# An antibody Fv against a Fis-like protein

The binder covered an acidic, mostly helical surface of a putative Fis-like DNA-binding protein from Gammaproteobacteria, where glutamates and aspartates accompanied a small hydrophobic patch.

Target sequence: MNAKVTPIIAGDTSGSEATRLKQCVREELDNYFATLDGEQPCDLHKLVMCEVEEALIRYLMEYCQENQSRVAAYLGLNRGTLRKRLMDYSISAS

Starting Fv: VH: EVQLVESGGGLVQPGGSLRLSCAASGFTFNRYRIHWVRQAPGKGLEWVASILAYIDSSYYADSVKGRFTISADTSKNTAYLQMNSLRAEDTAVYYCARAPFDFLRPPRHGLDYWGQGTLVTVSS VL: DIQMTQSPSSLSASVGDRVTITCRASQSISDRLAWYQQKPGKAPKLLIYSASTLQSGVPSRFSGSRSGTDFTLTISSLQPEDFATYYCQQYRSITYTFGQGTKVEIK

In silico complex, binder last:
């Protein structure tokens, strides 16, 4: 309903601009560390990597209409590895 | 309906082993941290261990480190507590409970659902 | 470990009484505190989380508050079904700890 259209900034070549994915990771971590009250973080590598991998696999399962062989091929994974990931992430496969 | 069903309790001699199971249903298993909490007869609650199956992240109370192992099988929506080198002071009702996992947020919730418990008795 | 010191260990009260149970943390835990009710032979039940947020389905006579590292569970008008043991619990750290419990008995 209230979708925000991101402006296209033509000609912006500043050398410090990160990709949108990198910006999202930075933003999530900035918020996370701002909400810590002296607590040390744990499991960050696994947490971030698993979150991204799940999102990627869910997207491709939808895109490929649950064709696991095609999803595996697009990911560069063998079917056995993909099937284990689907179970680990509780992604339904018909 | 959310359910957590413990099993595997029983009578065991000191030095023995038992494996407890916590079968979960009615919720997305890898979006919750599963906990084991025990209560000795007539005593208070003592936290034992937890696991977040999503990343295979486990933690233990000092009283059980090196003797107990928590694990999970996401294909069966089940957590396990392997208890080795059991002692009389491990005698308790063992509860399985869950807490929501929030990605990159400080914990916001306590243990919002508990099973009915399974009794472990360690005696000669 | 974060120690949770709960007081009193027991109390006697009558139906209709206002009951107050306190819990003190050995260090700052922010608002990462829960209160549980346990009846004999039953599993604990979550009453309050985040120090003062009432769990769904819990009667409004239960309330929680925080002042620094001191936390309070209040039952505004005790009912017959409220005779039970109450536990506080910190979940600020990944190693959870419980208070010793407060048994609320009929006077």
């Amino acid at each position: 309903m209230n979708a925000k259209v991101t402006p296209i900034i033509a000609g912006d070549t500043s050398g410090s601009e990160a990709t949108r994915l990198k910006q999202c990771v930075r933003e999530e971590l900035d918020n996370y560390f701002a909400t810590l009250d002296g607590e040390q973080p744990c499991d960050l590598h696994k947490l971030v990597m698993c979150e991204v991998e799940e999102a990627l696999i869910r997207y491709l399962m939808e895109y490929c209409q649950e064709n696991q062989s095609r999803v595996a091929a697009y990911l560069g994974l063998n079917r056995g590895t993909l099937r284990k990931r689907l179970m680990d992430y509780s992604i339904s496969a018909s | 309906e959310v359910q957590l069903v413990e099993s595997g309790g029983g009578l065991v001699q000191p030095g023995g082993s038992l494996r407890l199971s916590c079968a979960a249903s009615g919720f997305t298993f890898n979006r919750y941290r599963i906990h084991w909490v025990r209560q000795a007869p007539g005593k208070g609650l003592e936290w034992v261990a937890s696991i977040l199956a999503y990343i295979d992240s486990s933690y233990y109370a000092d009283s059980v480190k090196g003797r107990f192992t928590i694990s999970a099988d996401t294909s069966k929506n089940t957590a396990y507590l392997q208890m080795n080198s059991l002692r009389a002071e491990d005698t308790a009702v063992y509860y399985c409970a869950r807490a929501p996992f929030d990605f990159l947020r400080p914990p916001r919730h306590g243990l919002d659902y508990w099973g009915q418990g399974t009794l472990v008795t360690v005696s000669s | 470990d974060i120690q949770m010191t709960q007081s009193p260990s027991s109390l006697s009260a009558s139906v209709g009484d206002r009951v107050t149970i306190t819990c003190r943390a050995s260090q700052s835990i922010s608002d990462r505190l829960a209160w549980y009710q346990q009846k004999p032979g039953k599993a604990p039940k979550l009453l309050i989380y985040s120090a003062s947020t009432l769990q769904s389905g819990v009667p409004s006579r239960f309330s929680g508050s925080r002042s620094g590292t001191d936390f309070t569970l209040t039952i505004s008008s005790l009912q017959p079904e409220d005779f039970a043991t109450y536990y506080c619990q910190q979940y600020r750290s990944i190693t959870y700890t419980f208070g010793q419990g407060t048994k609320v008995e009929i006077k």

All structures and effects on binding described here were computed by a prediction model, not measured at the bench. Numbering is sequential along each chain. Binder residues are marked HC (heavy chain) or LC (light chain), and unmarked residues are the target's.

## Variant 1

The HC took Y to R at position 54 and D to P at position 102, and the design ranked better than the start. HC R54 kept the tyrosine's packing against C50 and Y89 but turned hydrogen bonds to E51 and E54 into salt bridges. That charge match probably helped, although HC P102, which made no steady contact, may have shaped its loop. This became the current lead.

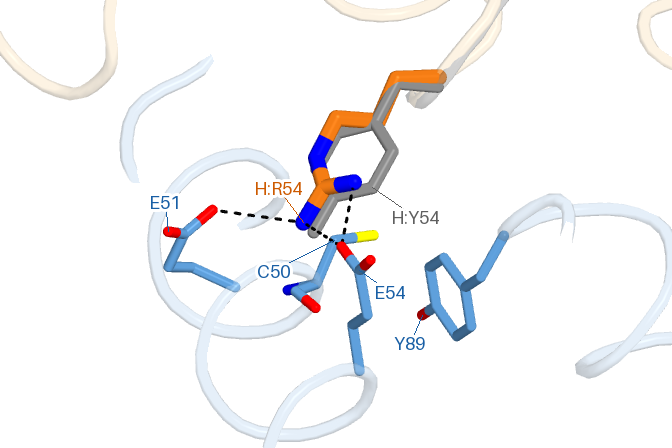
HC Y to R at position 54, old side chain gray and new orange, with target C50, E51, E54 and Y89 in blue. Only one of the repeated predictions is pictured each time, with dashes for its possible hydrogen bonds; the discussion ignores those that don't recur across predictions.

## Variant 2

With HC R to N at position 54 and I to S at position 55, binding was far less likely, by the model. No reliable complex emerged. In the current lead, HC I55 lay against D43, K46, L47 and C50, so the small polar pair presumably sacrificed both packing and charge.

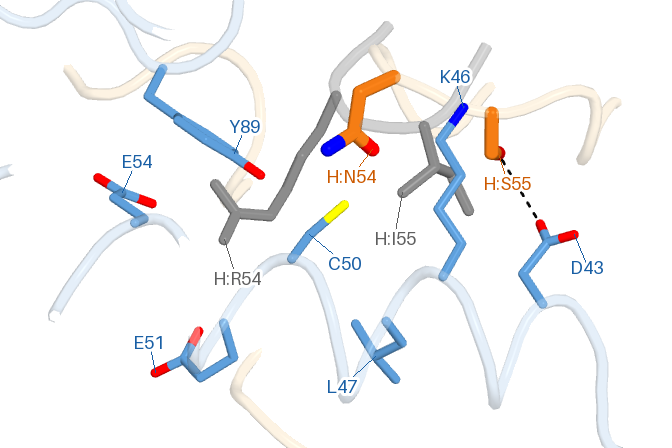
HC R to N at position 54 and I to S at position 55, near L47, C50 and E54.

## Variant 3

Four HC replacements came together: R to N at position 31, R to K at position 54, I to E at position 55 and L to H at position 104. They ranked far worse, leaving the docking uncertain. HC R31 had paired with E51 and E54, and the new glutamate may have been repelled by D43.

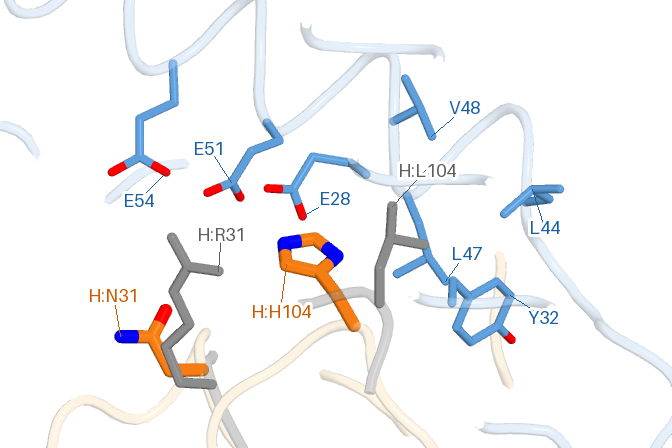
HC L to H at position 104 and R to N at position 31, overlaid on the earlier pose near Y32 and E51.

## Variant 4

HC R to G at position 33 and L to I at position 104 were predicted to be very harmful. The Fv could not be placed confidently. HC L104 had rested on Y32 and V48, where a β-branched isomer might fit poorly. HC R33 had no steady contact, so its role was unclear.

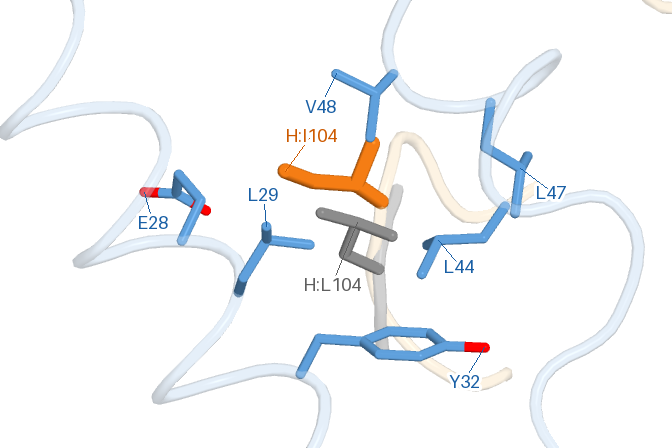
HC L to I at position 104, near Y32 and V48.

## Variant 5

Pairing HC R to S at position 33 with LC R to I at position 92 ranked worse. LC R92 had formed a salt bridge with E39 and a hydrogen bond to the D37 backbone, whereas isoleucine leaned on L36. Elsewhere, HC R31 lost E54 and HC F103 lost V48, which new hydrogen bonds apparently did not offset.

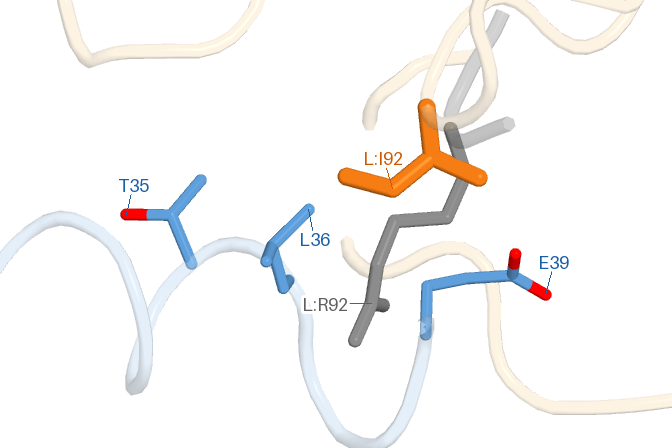
LC R to I at position 92 near L36 and E39, with the old binder overlaid on the new pose.

## Variant 6

The HC received S to K at position 57, Y to F at position 59, F to L at position 103 and R to Y at position 105. The result ranked far worse and lacked a dependable pose. Possible costs included the HC Y59 hydroxyl that had bonded to D43 and the HC R105 charge that had met E28.

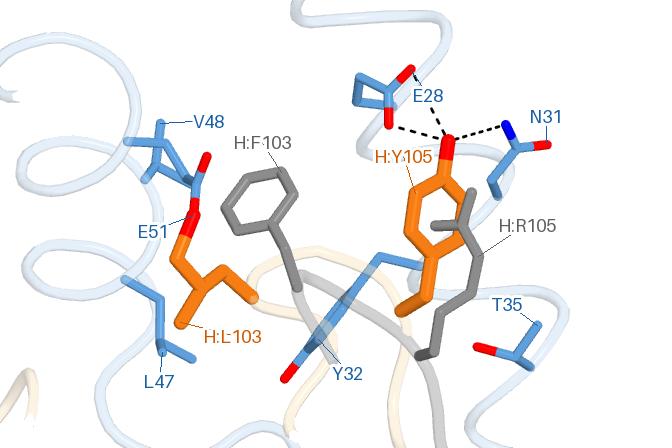
HC F to L at position 103 and R to Y at position 105, near E28, V48 and E51.

## Variant 7

HC S to R at position 57 with F to L at position 103 was much less likely to bind, by the model. Its placement was unresolved. HC S57 had hydrogen-bonded to D43, and HC F103 had covered V48 and E51. Leucine, shared with the previous variant, may have been a poor substitute for that ring.

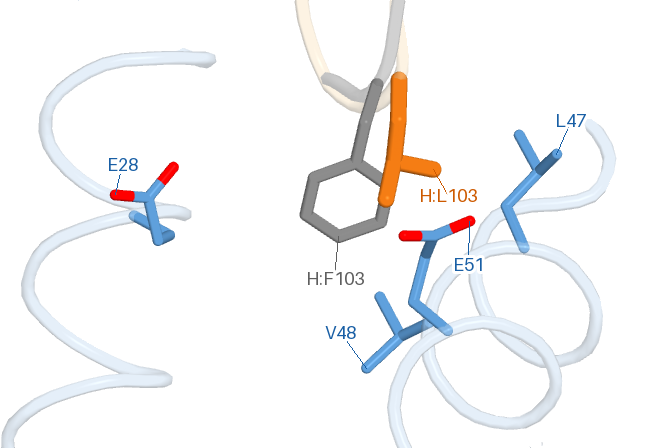
HC F to L at position 103, near V48 and E51.

## Variant 8

HC R to W at position 105 came with LC R to Q at position 32, and the pair ranked far worse. No trustworthy complex was predicted. The arginines had formed salt bridges with E28 and E39, respectively, which neutral side chains could not reproduce.

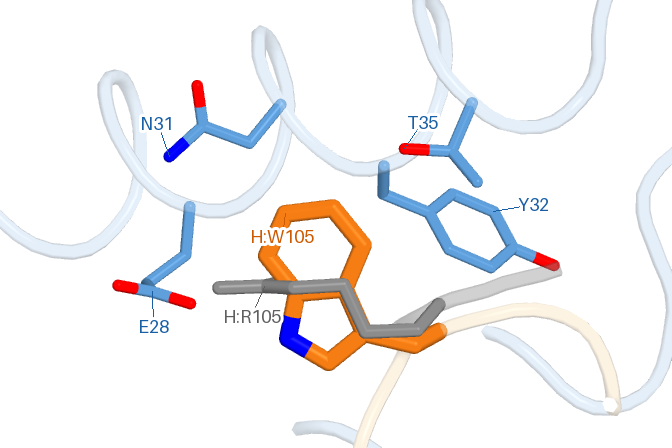
HC R to W at position 105, near E28 and Y32.

## Variant 9

This variant combined HC R to H at position 33, R to F at position 54 and I to Y at position 55 with LC R to L at position 92. The set was predicted to be very harmful, and no clear binding mode remained. Removing three arginines probably weakened attraction to this acidic surface.

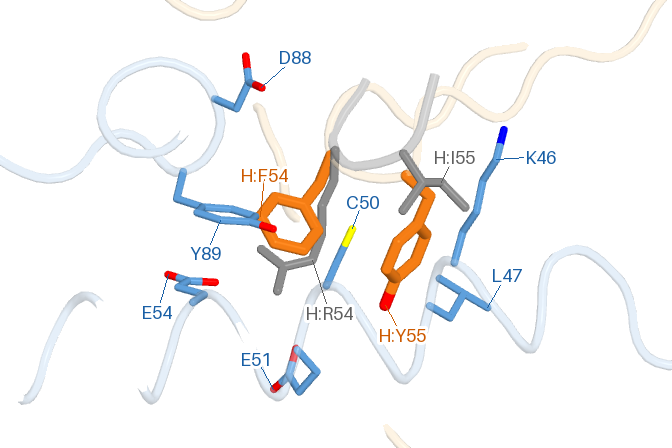
HC R to F at position 54 and I to Y at position 55, overlaid on the earlier pose near C50 and E54.

## Variant 10

After HC S to P at position 57 and LC R to K at position 92, the design ranked far worse. It did not dock convincingly. Lysine preserved the charge near E39, but proline removed the hydroxyl that had reached D43 and may have distorted the HC backbone.

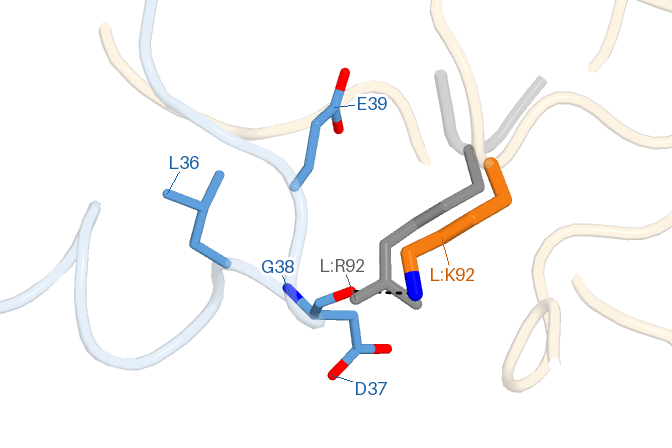
LC R to K at position 92, near D37 and E39.

## Variant 11

HC I to Y at position 55 and LC R to W at position 32 made binding far less likely, by the model. With no reliable pose to inspect, crowding near L47 and loss of the LC R32 salt bridge to E39 both remained plausible causes.

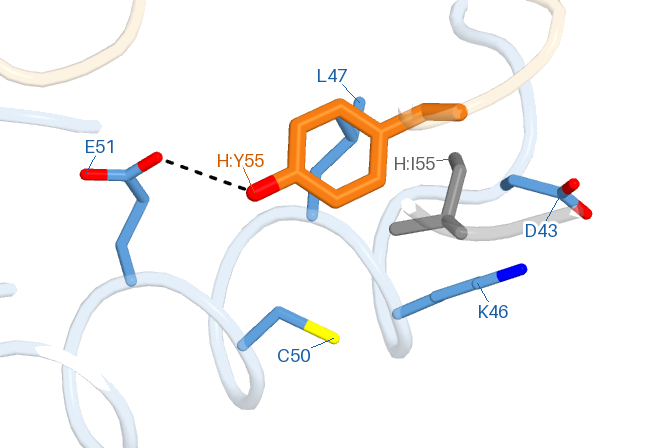
HC I to Y at position 55, near K46, L47 and C50.

## Variant 12

The HC replacements were T to I at position 28, R to F at position 54, P to L at position 102 and L to F at position 104. This ranked far worse, with an ill-defined complex. Losing the charge facing E51 and E54 was one suspect, and extra bulk against Y32 was another.

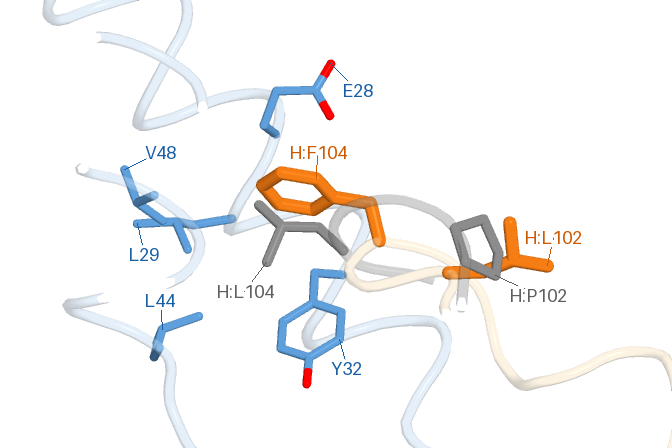
HC L to F at position 104 and P to L at position 102, overlaid on the earlier pose near Y32 and V48.

## Variant 13

HC L to F at position 52 with LC R to Q at position 92 was predicted to be harmful. Phenylalanine packed against L47, which leucine had only grazed. Glutamine kept the D37 backbone bond but not the E39 salt bridge, and HC R31 lost E54. The lost charge pairing seemingly outweighed the added packing.

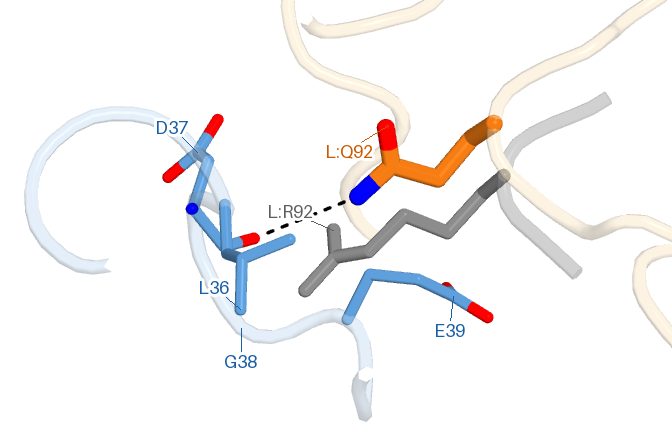
LC R to Q at position 92, near D37 and E39.

## Variant 14

HC I to S at position 55, R to P at position 105 and P to I at position 106 accompanied LC R to Y at position 92. The variant ranked far worse and had no settled orientation. Shifting the proline may have reshaped the loop that had met E28 and T35, while serine offered L47 little surface.

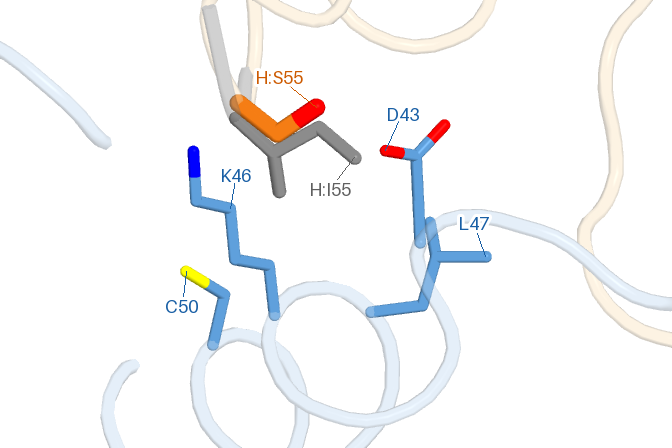
HC I to S at position 55, overlaid on the earlier pose near K46 and L47.

## Variant 15

With HC S to K at position 57 and LC R to F at position 92, the Fv was more likely to bind, by the model. Lysine formed a salt bridge with D43 in place of serine's hydrogen bond. Phenylalanine gave up arginine's polar contacts but lay against G38 and E39, where glycine plausibly left room for a ring. Neither replacement was tested alone, and both entered the current lead.

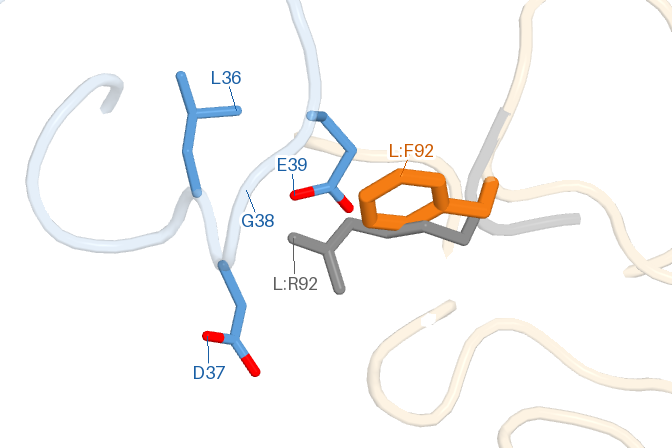
LC R to F at position 92, near G38 and E39.

## Variant 16

HC R to F at position 54, together with LC F to R at position 92, ranked far worse. No credible pose was found. Since earlier leads had tolerated LC R92, the likelier cause was losing the HC R54 salt bridges to E51 and E54.

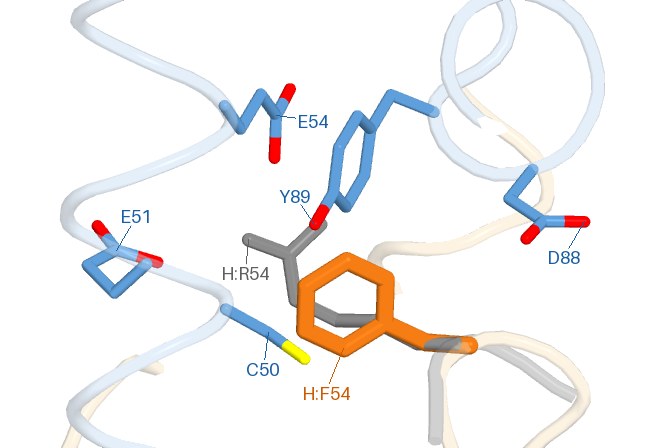
HC R to F at position 54, near E51, E54 and Y89.

## Variant 17

HC R to K at position 31, Y to G at position 59 and F to P at position 103 joined LC F to V at position 92. The combination was predicted to be very harmful. HC K31 and HC G59 held no steady contact with the acidic residues, HC P103 kept E51 but lost V48, and LC V92 merely brushed E39. HC L104 also left E28 and Y32, suggesting widespread loosening.

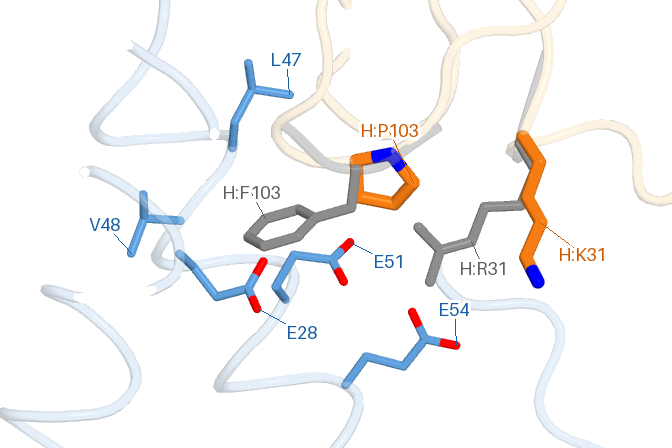
HC F to P at position 103 and R to K at position 31, near V48, E51 and E54.

## Variant 18

The HC took A to S at position 53 and L to F at position 111, and the LC took T to L at position 95 and Y to W at position 96. This ranked better and became the current lead. None of these positions touched the target steadily, before or after. HC N30 gained a hydrogen bond to S90 and HC I55 lost C50, but the contacts did not clearly explain the improvement.

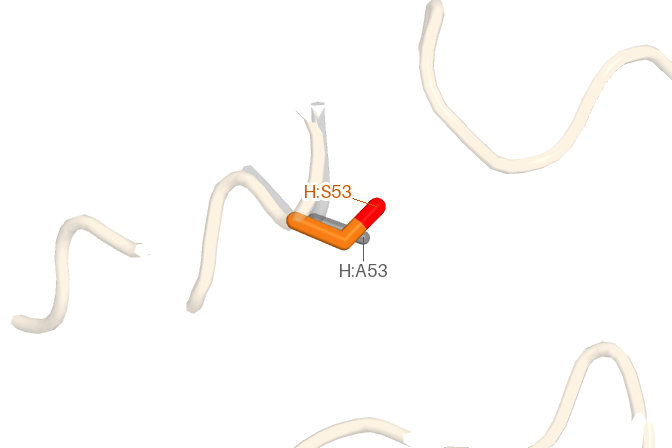
HC A to S at position 53, with no target residue close enough to draw.

## What the predictions favored

The best design was variant 18, which also carried the replacements of variants 1 and 15. It ranked far better than the start, with a moderately confident predicted interface.

Final Fv: VH: EVQLVESGGGLVQPGGSLRLSCAASGFTFNRYRIHWVRQAPGKGLEWVASILSRIDKSYYADSVKGRFTISADTSKNTAYLQMNSLRAEDTAVYYCARAPFPFLRPPRHGFDYWGQGTLVTVSS VL: DIQMTQSPSSLSASVGDRVTITCRASQSISDRLAWYQQKPGKAPKLLIYSASTLQSGVPSRFSGSRSGTDFTLTISSLQPEDFATYYCQQYFSILWTFGQGTKVEIK

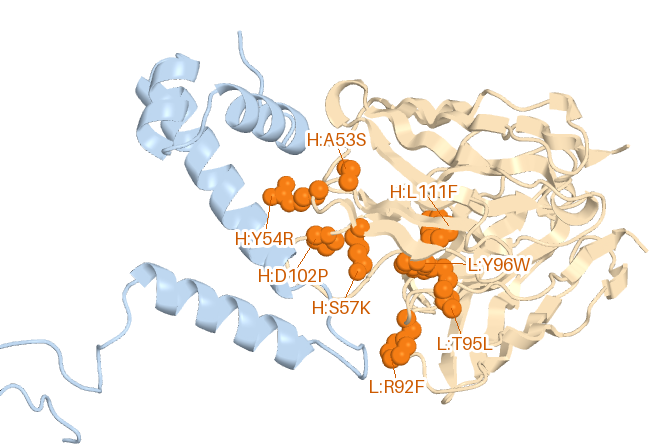
The final complex, target pale blue and binder pale orange, with side chains changed from the start as orange spheres.

The predictions favored positive charges facing the target's carboxylates: HC R31 and HC R54 at E51 and E54, HC K57 at D43 (supported by the HC Y59 hydroxyl), HC R105 at E28, and LC R32 at E39. They also favored fitted hydrophobic side chains: HC I55 and HC F101 on L47, HC F103 on V48, HC L104 on Y32, and LC F92 over G38.

Because replacements always came in groups, individual preferences remained inferences. The changes to avoid appeared to be neutralizing those arginines, especially HC R54, making HC I55 polar or bulky, and reshaping HC F103 or HC L104.